A nanobody against an HMA domain-containing protein

A lone histidine marks the site on the target, an HMA domain-containing protein. It sits toward one end of a helix that carries acidic residues at the other, with a strand running alongside. Every structure and change in binding described here is a prediction, and none has been measured.

Target sequence: MTLALMALKLKVPNIACEDCAAKISNSIHVMEPDAKVDVDVSDKTVTVESAASEESIKQIIVAAGYQIEGY

Starting nanobody: QVQLQESGGGLVQPGGSLRLSCAASGFTVSLYITGWFRQAPGKEREFVAASREFIGETNYADSVKGRFTISTDNAKNTVYLQMNSLNSGDTAVYYCAARIFTRYDVRDEENYKYWGQGTQVTVSS

In silico complex, binder last:
Amino acid sequence: MTLALMALKLKVPNIACEDCAAKISNSIHVMEPDAKVDVDVSDKTVTVESAASEESIKQIIVAAGYQIEGY
Amino acid sequence: QVQLQESGGGLVQPGGSLRLSCAASGFTVSLYITGWFRQAPGKEREFVAASREFIGETNYADSVKGRFTISTDNAKNTVYLQMNSLNSGDTAVYYCAARIFTRYDVRDEENYKYWGQGTQVTVSS
């Protein structure tokens, strides 16, 4: 049985520059090499499709030094 | 604010060598996927080489494997393309590019956000 994956979309208000986006993406891909990561610096959003749990992804982003709105 | 500037192009004889440089500003090259693409007159732009500096991986088009080497000098925030054993098929405008999303298909130019203006390489005898 194949479950449909929903994209996890997170608001990360302290994204300020392209290097921030690169760091977030790199941190996720170290743990989840096959993840799809999209970071929008203007909207300050991170969209992730991964086999990892929502909580795992959030913890990776927080550990990288970024805040998640409502987390 | 993000800028890529290529240099080092020129005229070279077949069998010769040339090193292209890509100076970056506004971002830290070691955090990005960086790559080289080329476009010959009347042809579509094609992938040449890419580096995922963060994880130490490189990828090359089959047509340049063993002849071209991509490398990075992090102190100068610069990416290089060393081109050896050049032939007439290598004549093209070479573009440096960078991307911030790490979907592991580095060959797809549509995913590269930042581009330089290109430097001409001409191989002729």

Numbering is sequential along each chain and follows no antibody scheme. In the starting model, the binder's CDR1 lies on the helix: Thr28 and Tyr32 hydrogen-bond to target Asp19, and Leu31 rests against target Asp19 and Lys23. Phe54 of CDR2 covers target Asn26 and Val30. From CDR3, Arg103 leans on target Lys36, while Lys113 and Tyr114 engage target Glu18.

The first mutant, F27E/Y114R, is computed to bind more weakly than the start. Binder Phe27 only grazes target Asp19, whereas binder Tyr114 lies against target Glu18 and hydrogen-bonds to it. The mutant cannot be placed reliably on the target. A new carboxylate near this acidic patch and the loss of the tyrosine are both plausible causes, and the start remains the running best.

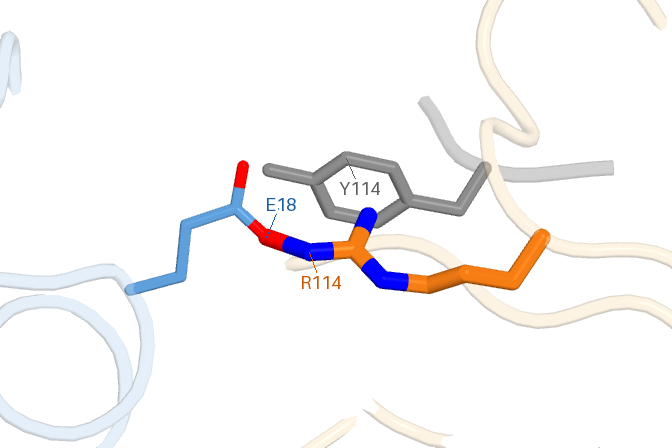
Y114R beside target Glu18, with the old side chain gray, the new one orange and the target's residues blue. Throughout, dashed lines are the polar contacts of just the one model drawn; some don't hold up in repeat predictions, and the text doesn't count them.

Against the running best, I55L/R103G likely wins on binding, and is carried forward. Binder position 55 has no stable contact before or after. Gly103 trades the arginine's packing against target Lys36 for a hydrogen bond from its own backbone. Nearby, binder Thr102 gains a backbone-to-backbone bond with target Val37, and binder Ile100 and Tyr104 settle against target Ala22 and Lys36, respectively. Glycine may let CDR3 approach the strand, although neither mutation is tested alone.

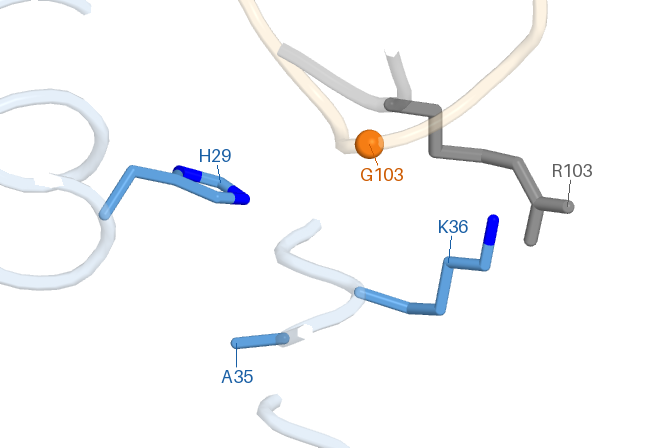
R103G with target His29, Ala35 and Lys36.

With I33V/F101Y/Y104R on the binder, predicted affinity rises greatly, and all three mutations are kept. Val33, like the isoleucine, makes no lasting contact. Tyr101 does what the phenylalanine does, bonding through its backbone to target Ser25 and resting on target His29. Arg104 stays against target Lys36 and adds a salt bridge to target Asp38, while binder Ile100 now reaches target Ala21. The charge pair is the most evident explanation, but its contribution is not isolated.

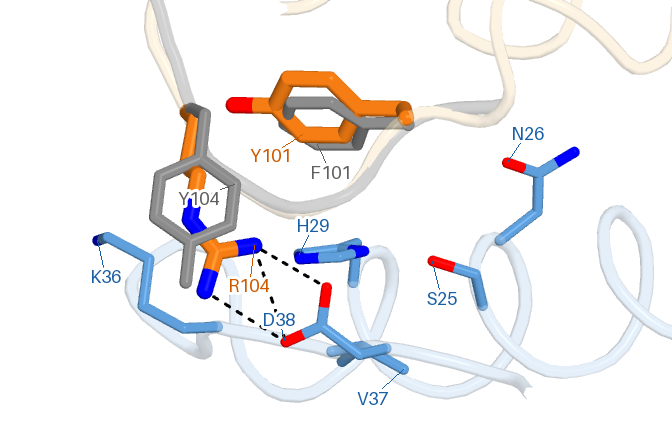
F101Y/Y104R with target Ser25, His29, Lys36 and Asp38.

Much weaker binding is computed for G103D, which is discarded. In the running best, the backbone of Gly103 bonds to target His29. The aspartate instead presses against target Ala35 and Lys36, and the binder loses both its backbone pairing with target Val37 and its salt bridge to target Asp38. A side chain here, especially an acidic one, probably shifts the loop out of register with the strand.

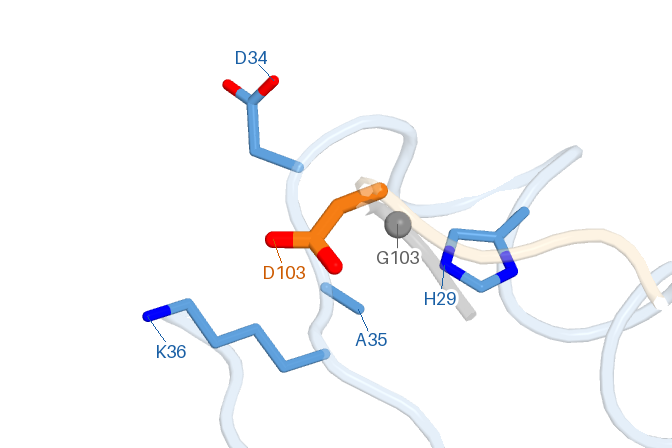
G103D with target His29, Asp34, Ala35 and Lys36.

R52N is predicted to beat the running best on binding, and replaces it. Neither arginine nor asparagine at this CDR2 position holds a consistent target contact in these models, so the contacts leave the gain unexplained.

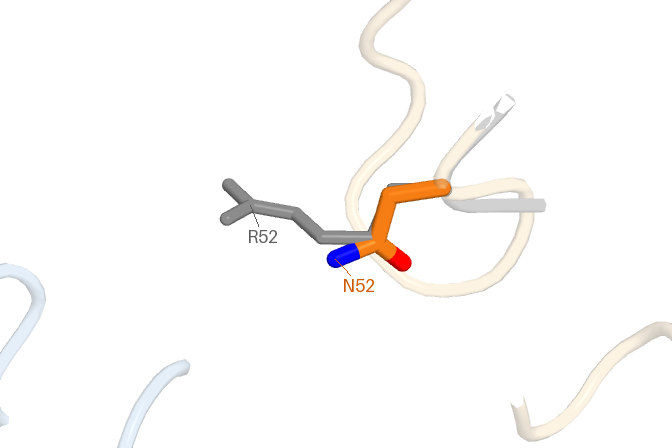
R52N, with no target residue close enough to draw.

Mutant T102S has lower predicted affinity and is set aside. Serine keeps the threonine's backbone pairing with target Val37, as expected for a bond that needs no side chain. Farther away, binder Tyr32 loses its hold on target Asp19 and gains a hydrogen bond to target Glu18. That shift may account for the loss, though its link to the missing methyl group is unclear.

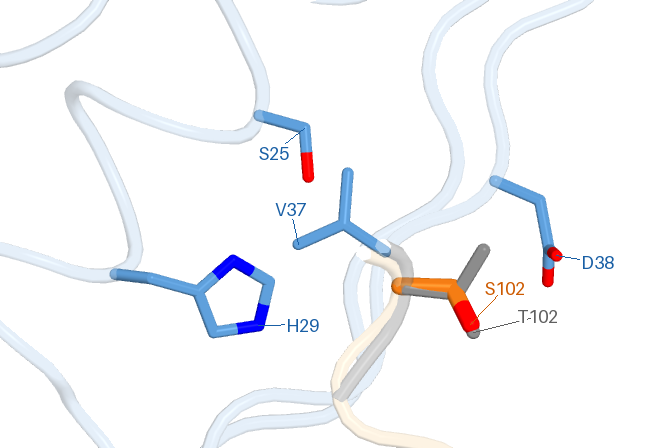
T102S with target Ser25, His29, Val37 and Asp38.

The computation for T28R gives weaker binding, so threonine stays. Binder Thr28 bonds to target Asp19 through both backbone and hydroxyl, while arginine retains only the backbone bond and forms no salt bridge. New packing between binder Thr102 and target Val37 does not compensate. A short, well-placed hydroxyl seems to suit this carboxylate better than a long, flexible cation.

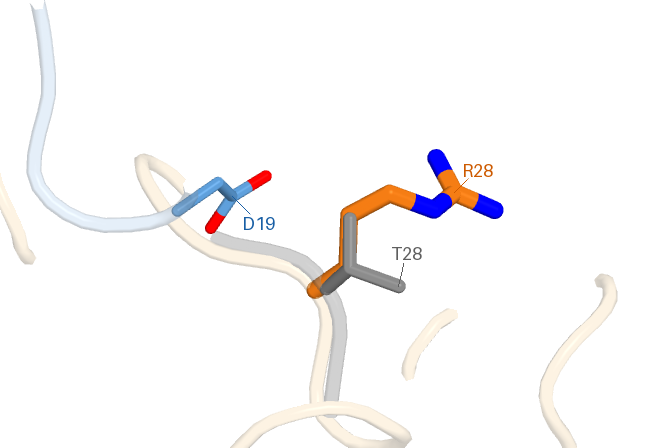
T28R beside target Asp19.

Against the running best, L55A/Y114T likely loses on binding, and is dropped. Alanine gives up the light touch of Leu55 on target His29 and Val30, and threonine appears too short to replace the hydrogen bond from Tyr114 to target Glu18. Binder Ile100 and Thr102 gain packing against target Val39 and Val37, respectively, but either truncation could outweigh this.

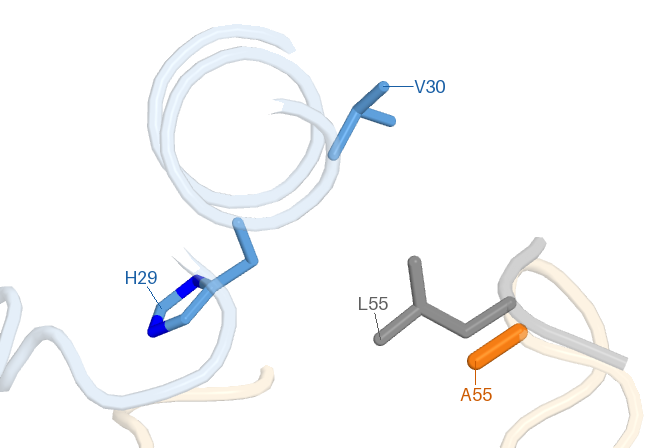
L55A with target His29 and Val30.

With E57I/T102S, predicted affinity increases, giving a new running best. Binder position 57 has no regular target partner as either residue, and Ser102 preserves the pairing with target Val37. Binder Leu55, however, now sits firmly against target Asn26 and His29. Since T102S alone is unfavorable on the same background, the gain points to E57I, which may act indirectly by reseating CDR2.

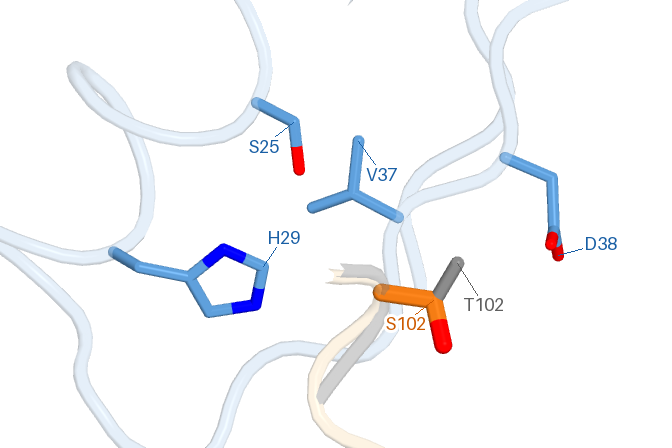
T102S, from E57I/T102S, with target Ser25, His29, Val37 and Asp38.

Binding computed for N52E/L55I is far weaker, and neither mutation is kept. In the running best, binder Asn52 now hydrogen-bonds to target Asn26, and binder Leu55 covers target Asn26, His29 and Val30. Neither replacement maintains a contact, and binder Tyr32 loses its hydrogen bonds to target Asp19. Gains elsewhere, including binder Val2 against target Glu18, fall short. The added charge, the altered branching or both may spoil the fit of CDR2 to the helix.

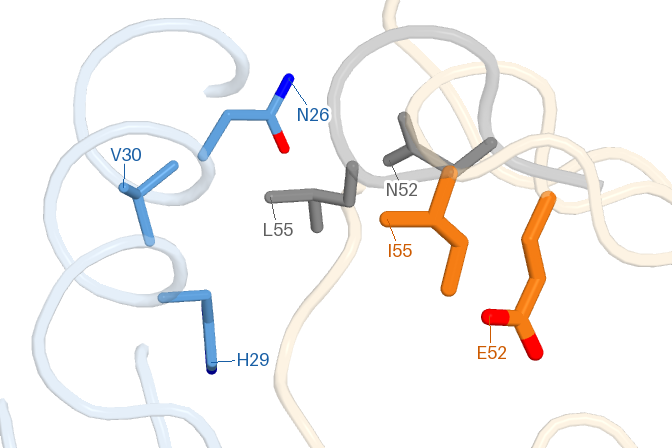
N52E/L55I with target Asn26, His29 and Val30.

Y32N/S102Y/G103N is expected to lose heavily to the running best on binding, and is rejected. Binder Tyr32 lies against target Glu18, Asp19 and Ala22 and hydrogen-bonds to both acidic residues, a role asparagine is probably too small to fill. The other mutations add bulk where CDR3 meets target Val37. No dependable bound arrangement emerges, so the damage cannot be apportioned.

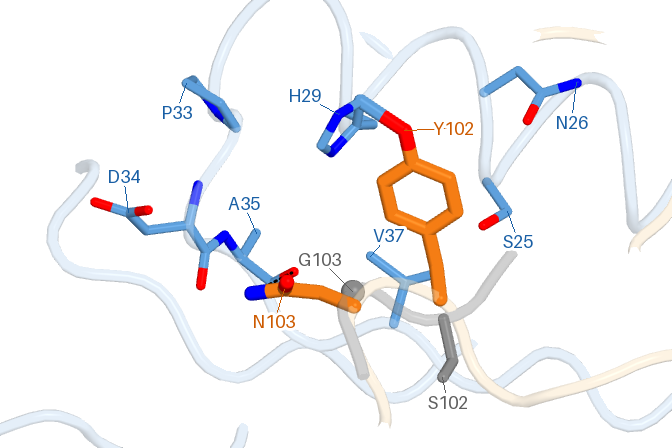
S102Y/G103N with target residues including Ser25, His29, Ala35 and Val37.

Mutant I100L shows sharply decreased predicted affinity, and isoleucine is retained. Leucine still touches target Ala21 and Ala22 and even reaches target Val39, yet binder Tyr32 lets go of target Asp19 and gains a bond to target Glu18. The β-branched isoleucine may help seat that tyrosine, making shape more important here than extra hydrophobic contact.

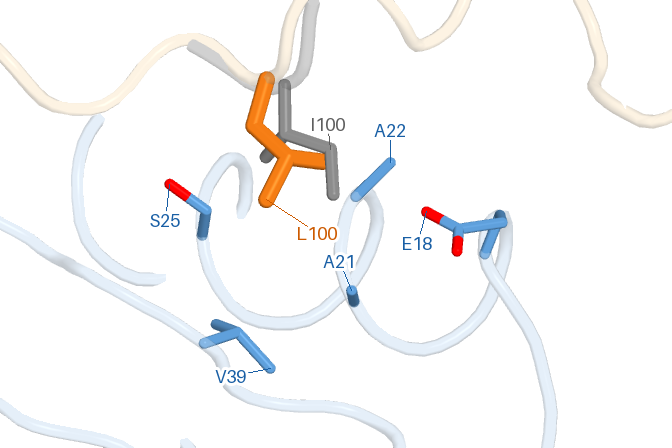
I100L with target Glu18, Ala21, Ala22, Ser25 and Val39.

For Y32N/S102W/R104Q, the computed result is much weaker binding, and the running best stands. The mutant removes the tyrosine from the acidic end of the helix, puts a large indole beside target Val37, and loses the charge that pairs with target Asp38. Any of these could be costly, but the modelled complex is too uncertain to show which.

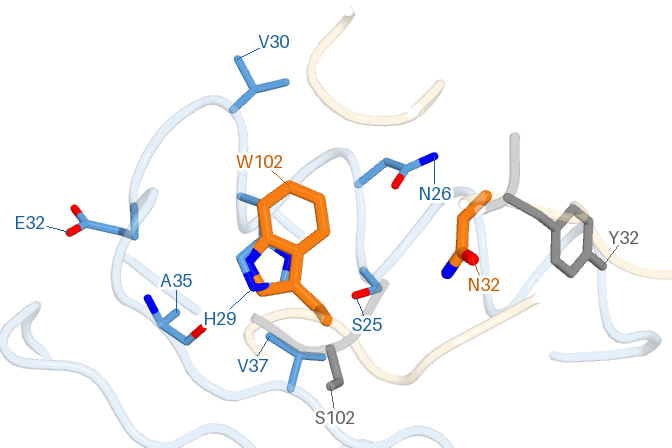
S102W/Y32N laid onto the earlier design's pose, with target residues including Ser25, Asn26, His29 and Val37.

Against the running best, S102P likely loses on binding by a wide margin, and is not adopted. Proline rests on target His29, and the serine's backbone bond with target Val37 disappears. Binder Tyr101 gains contact with target Val37 and Asp38 but gives up its bond to target Ser25. Proline has no amide hydrogen and restricts the backbone, either of which could prevent strand pairing.

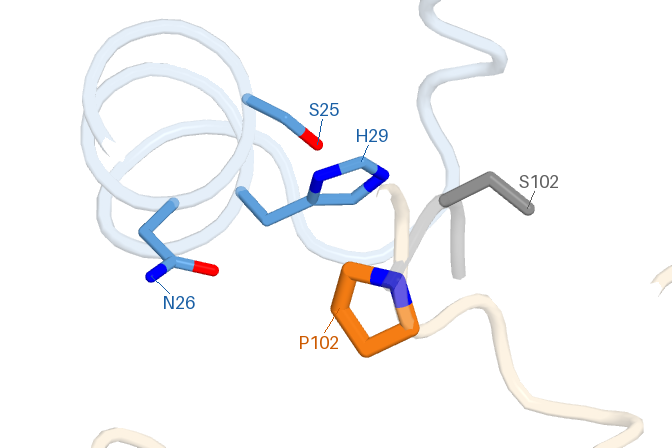
S102P, with the old binder laid onto the new pose, beside target Ser25, Asn26 and His29.

With F27L/L31S/R104Y on the binder, predicted affinity falls steeply, and the mutant is discarded. Leu27 skims target Asp19 much as phenylalanine does. Ser31 keeps the backbone bond to target Asn26 but loses the leucine's packing against target Asp19 and Lys23. Tyr104 still meets target Lys36 but cannot form the salt bridge to target Asp38. These losses are the likelier causes.

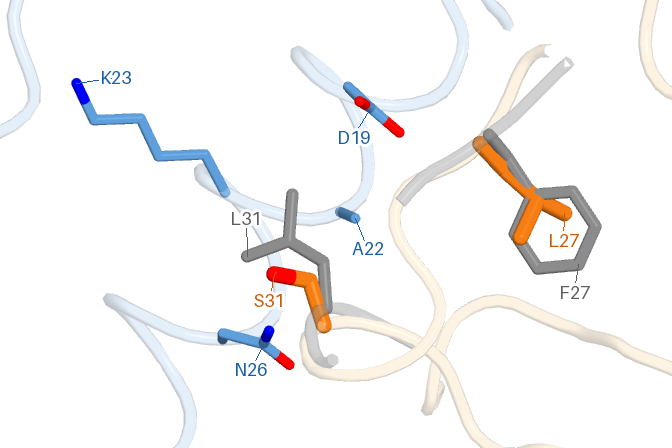
F27L/L31S with target Asp19, Ala22, Lys23 and Asn26.

Tighter binding is computed for R99F, which joins the running best. Neither side chain at this CDR3 position engages the target consistently. An effect on loop shape is conceivable, but the contacts offer no explanation.

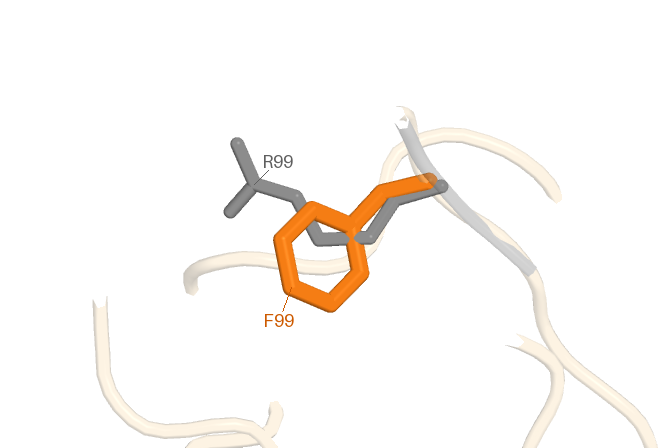
R99F, with no target residue near enough to draw.

Y101F likely ties with the running best on binding, so tyrosine remains. Both rings lie against target His29, and both backbones bond to target Ser25. The hydroxyl thus seems dispensable, which suggests that the earlier gain from I33V/F101Y/Y104R owes more to the other two mutations.

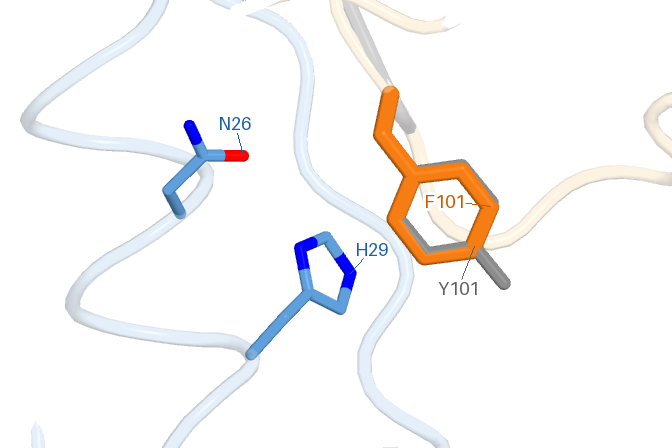
Y101F with target Asn26 and His29.

The best design overall carries I33V/R52N/I55L/E57I/R99F/F101Y/T102S/R103G/Y104R. It is predicted to bind far better than the start, and its interface is modelled with confidence.

Final nanobody: QVQLQESGGGLVQPGGSLRLSCAASGFTVSLYVTGWFRQAPGKEREFVAASNEFLGITNYADSVKGRFTISTDNAKNTVYLQMNSLNSGDTAVYYCAAFIYSGRDVRDEENYKYWGQGTQVTVSS

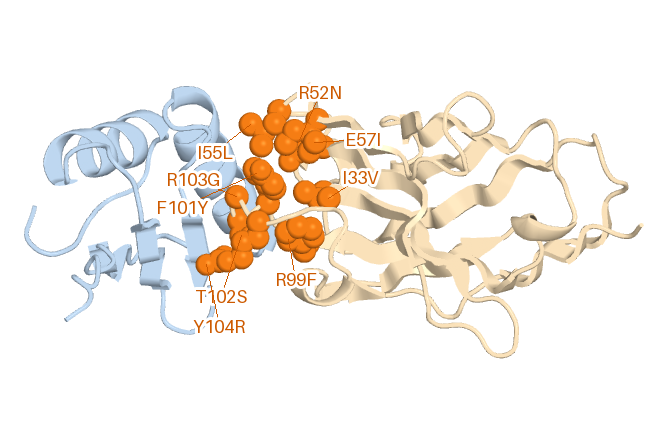
The final complex, with the target pale blue, the binder pale orange and side chains that differ from the start as orange spheres.

The predictions favor a binder that holds the helix and strand together. At target Glu18 and Asp19, they favor hydroxyl donors at binder Thr28, Tyr32 and Tyr114, alongside hydrophobic Leu31 and cationic Lys113. Farther along the helix, the preferred binder offers β-branched Ile100 to the alanines, an aromatic ring at 101 to the histidine, and neutral Asn52 with hydrophobic Phe54 and Leu55 to the surface around target Asn26 and Val30. At the strand, it has serine or threonine at 102 for backbone pairing with target Val37, glycine at 103, and arginine at 104 opposite target Asp38. Binder Ile57 and Phe99 are also favored, without steady contacts of their own. The predictions argue against proline or bulk beside the strand, new acidic residues near the target's carboxylates, shortening the side chains that grip the helix, and treating leucine and isoleucine as interchangeable.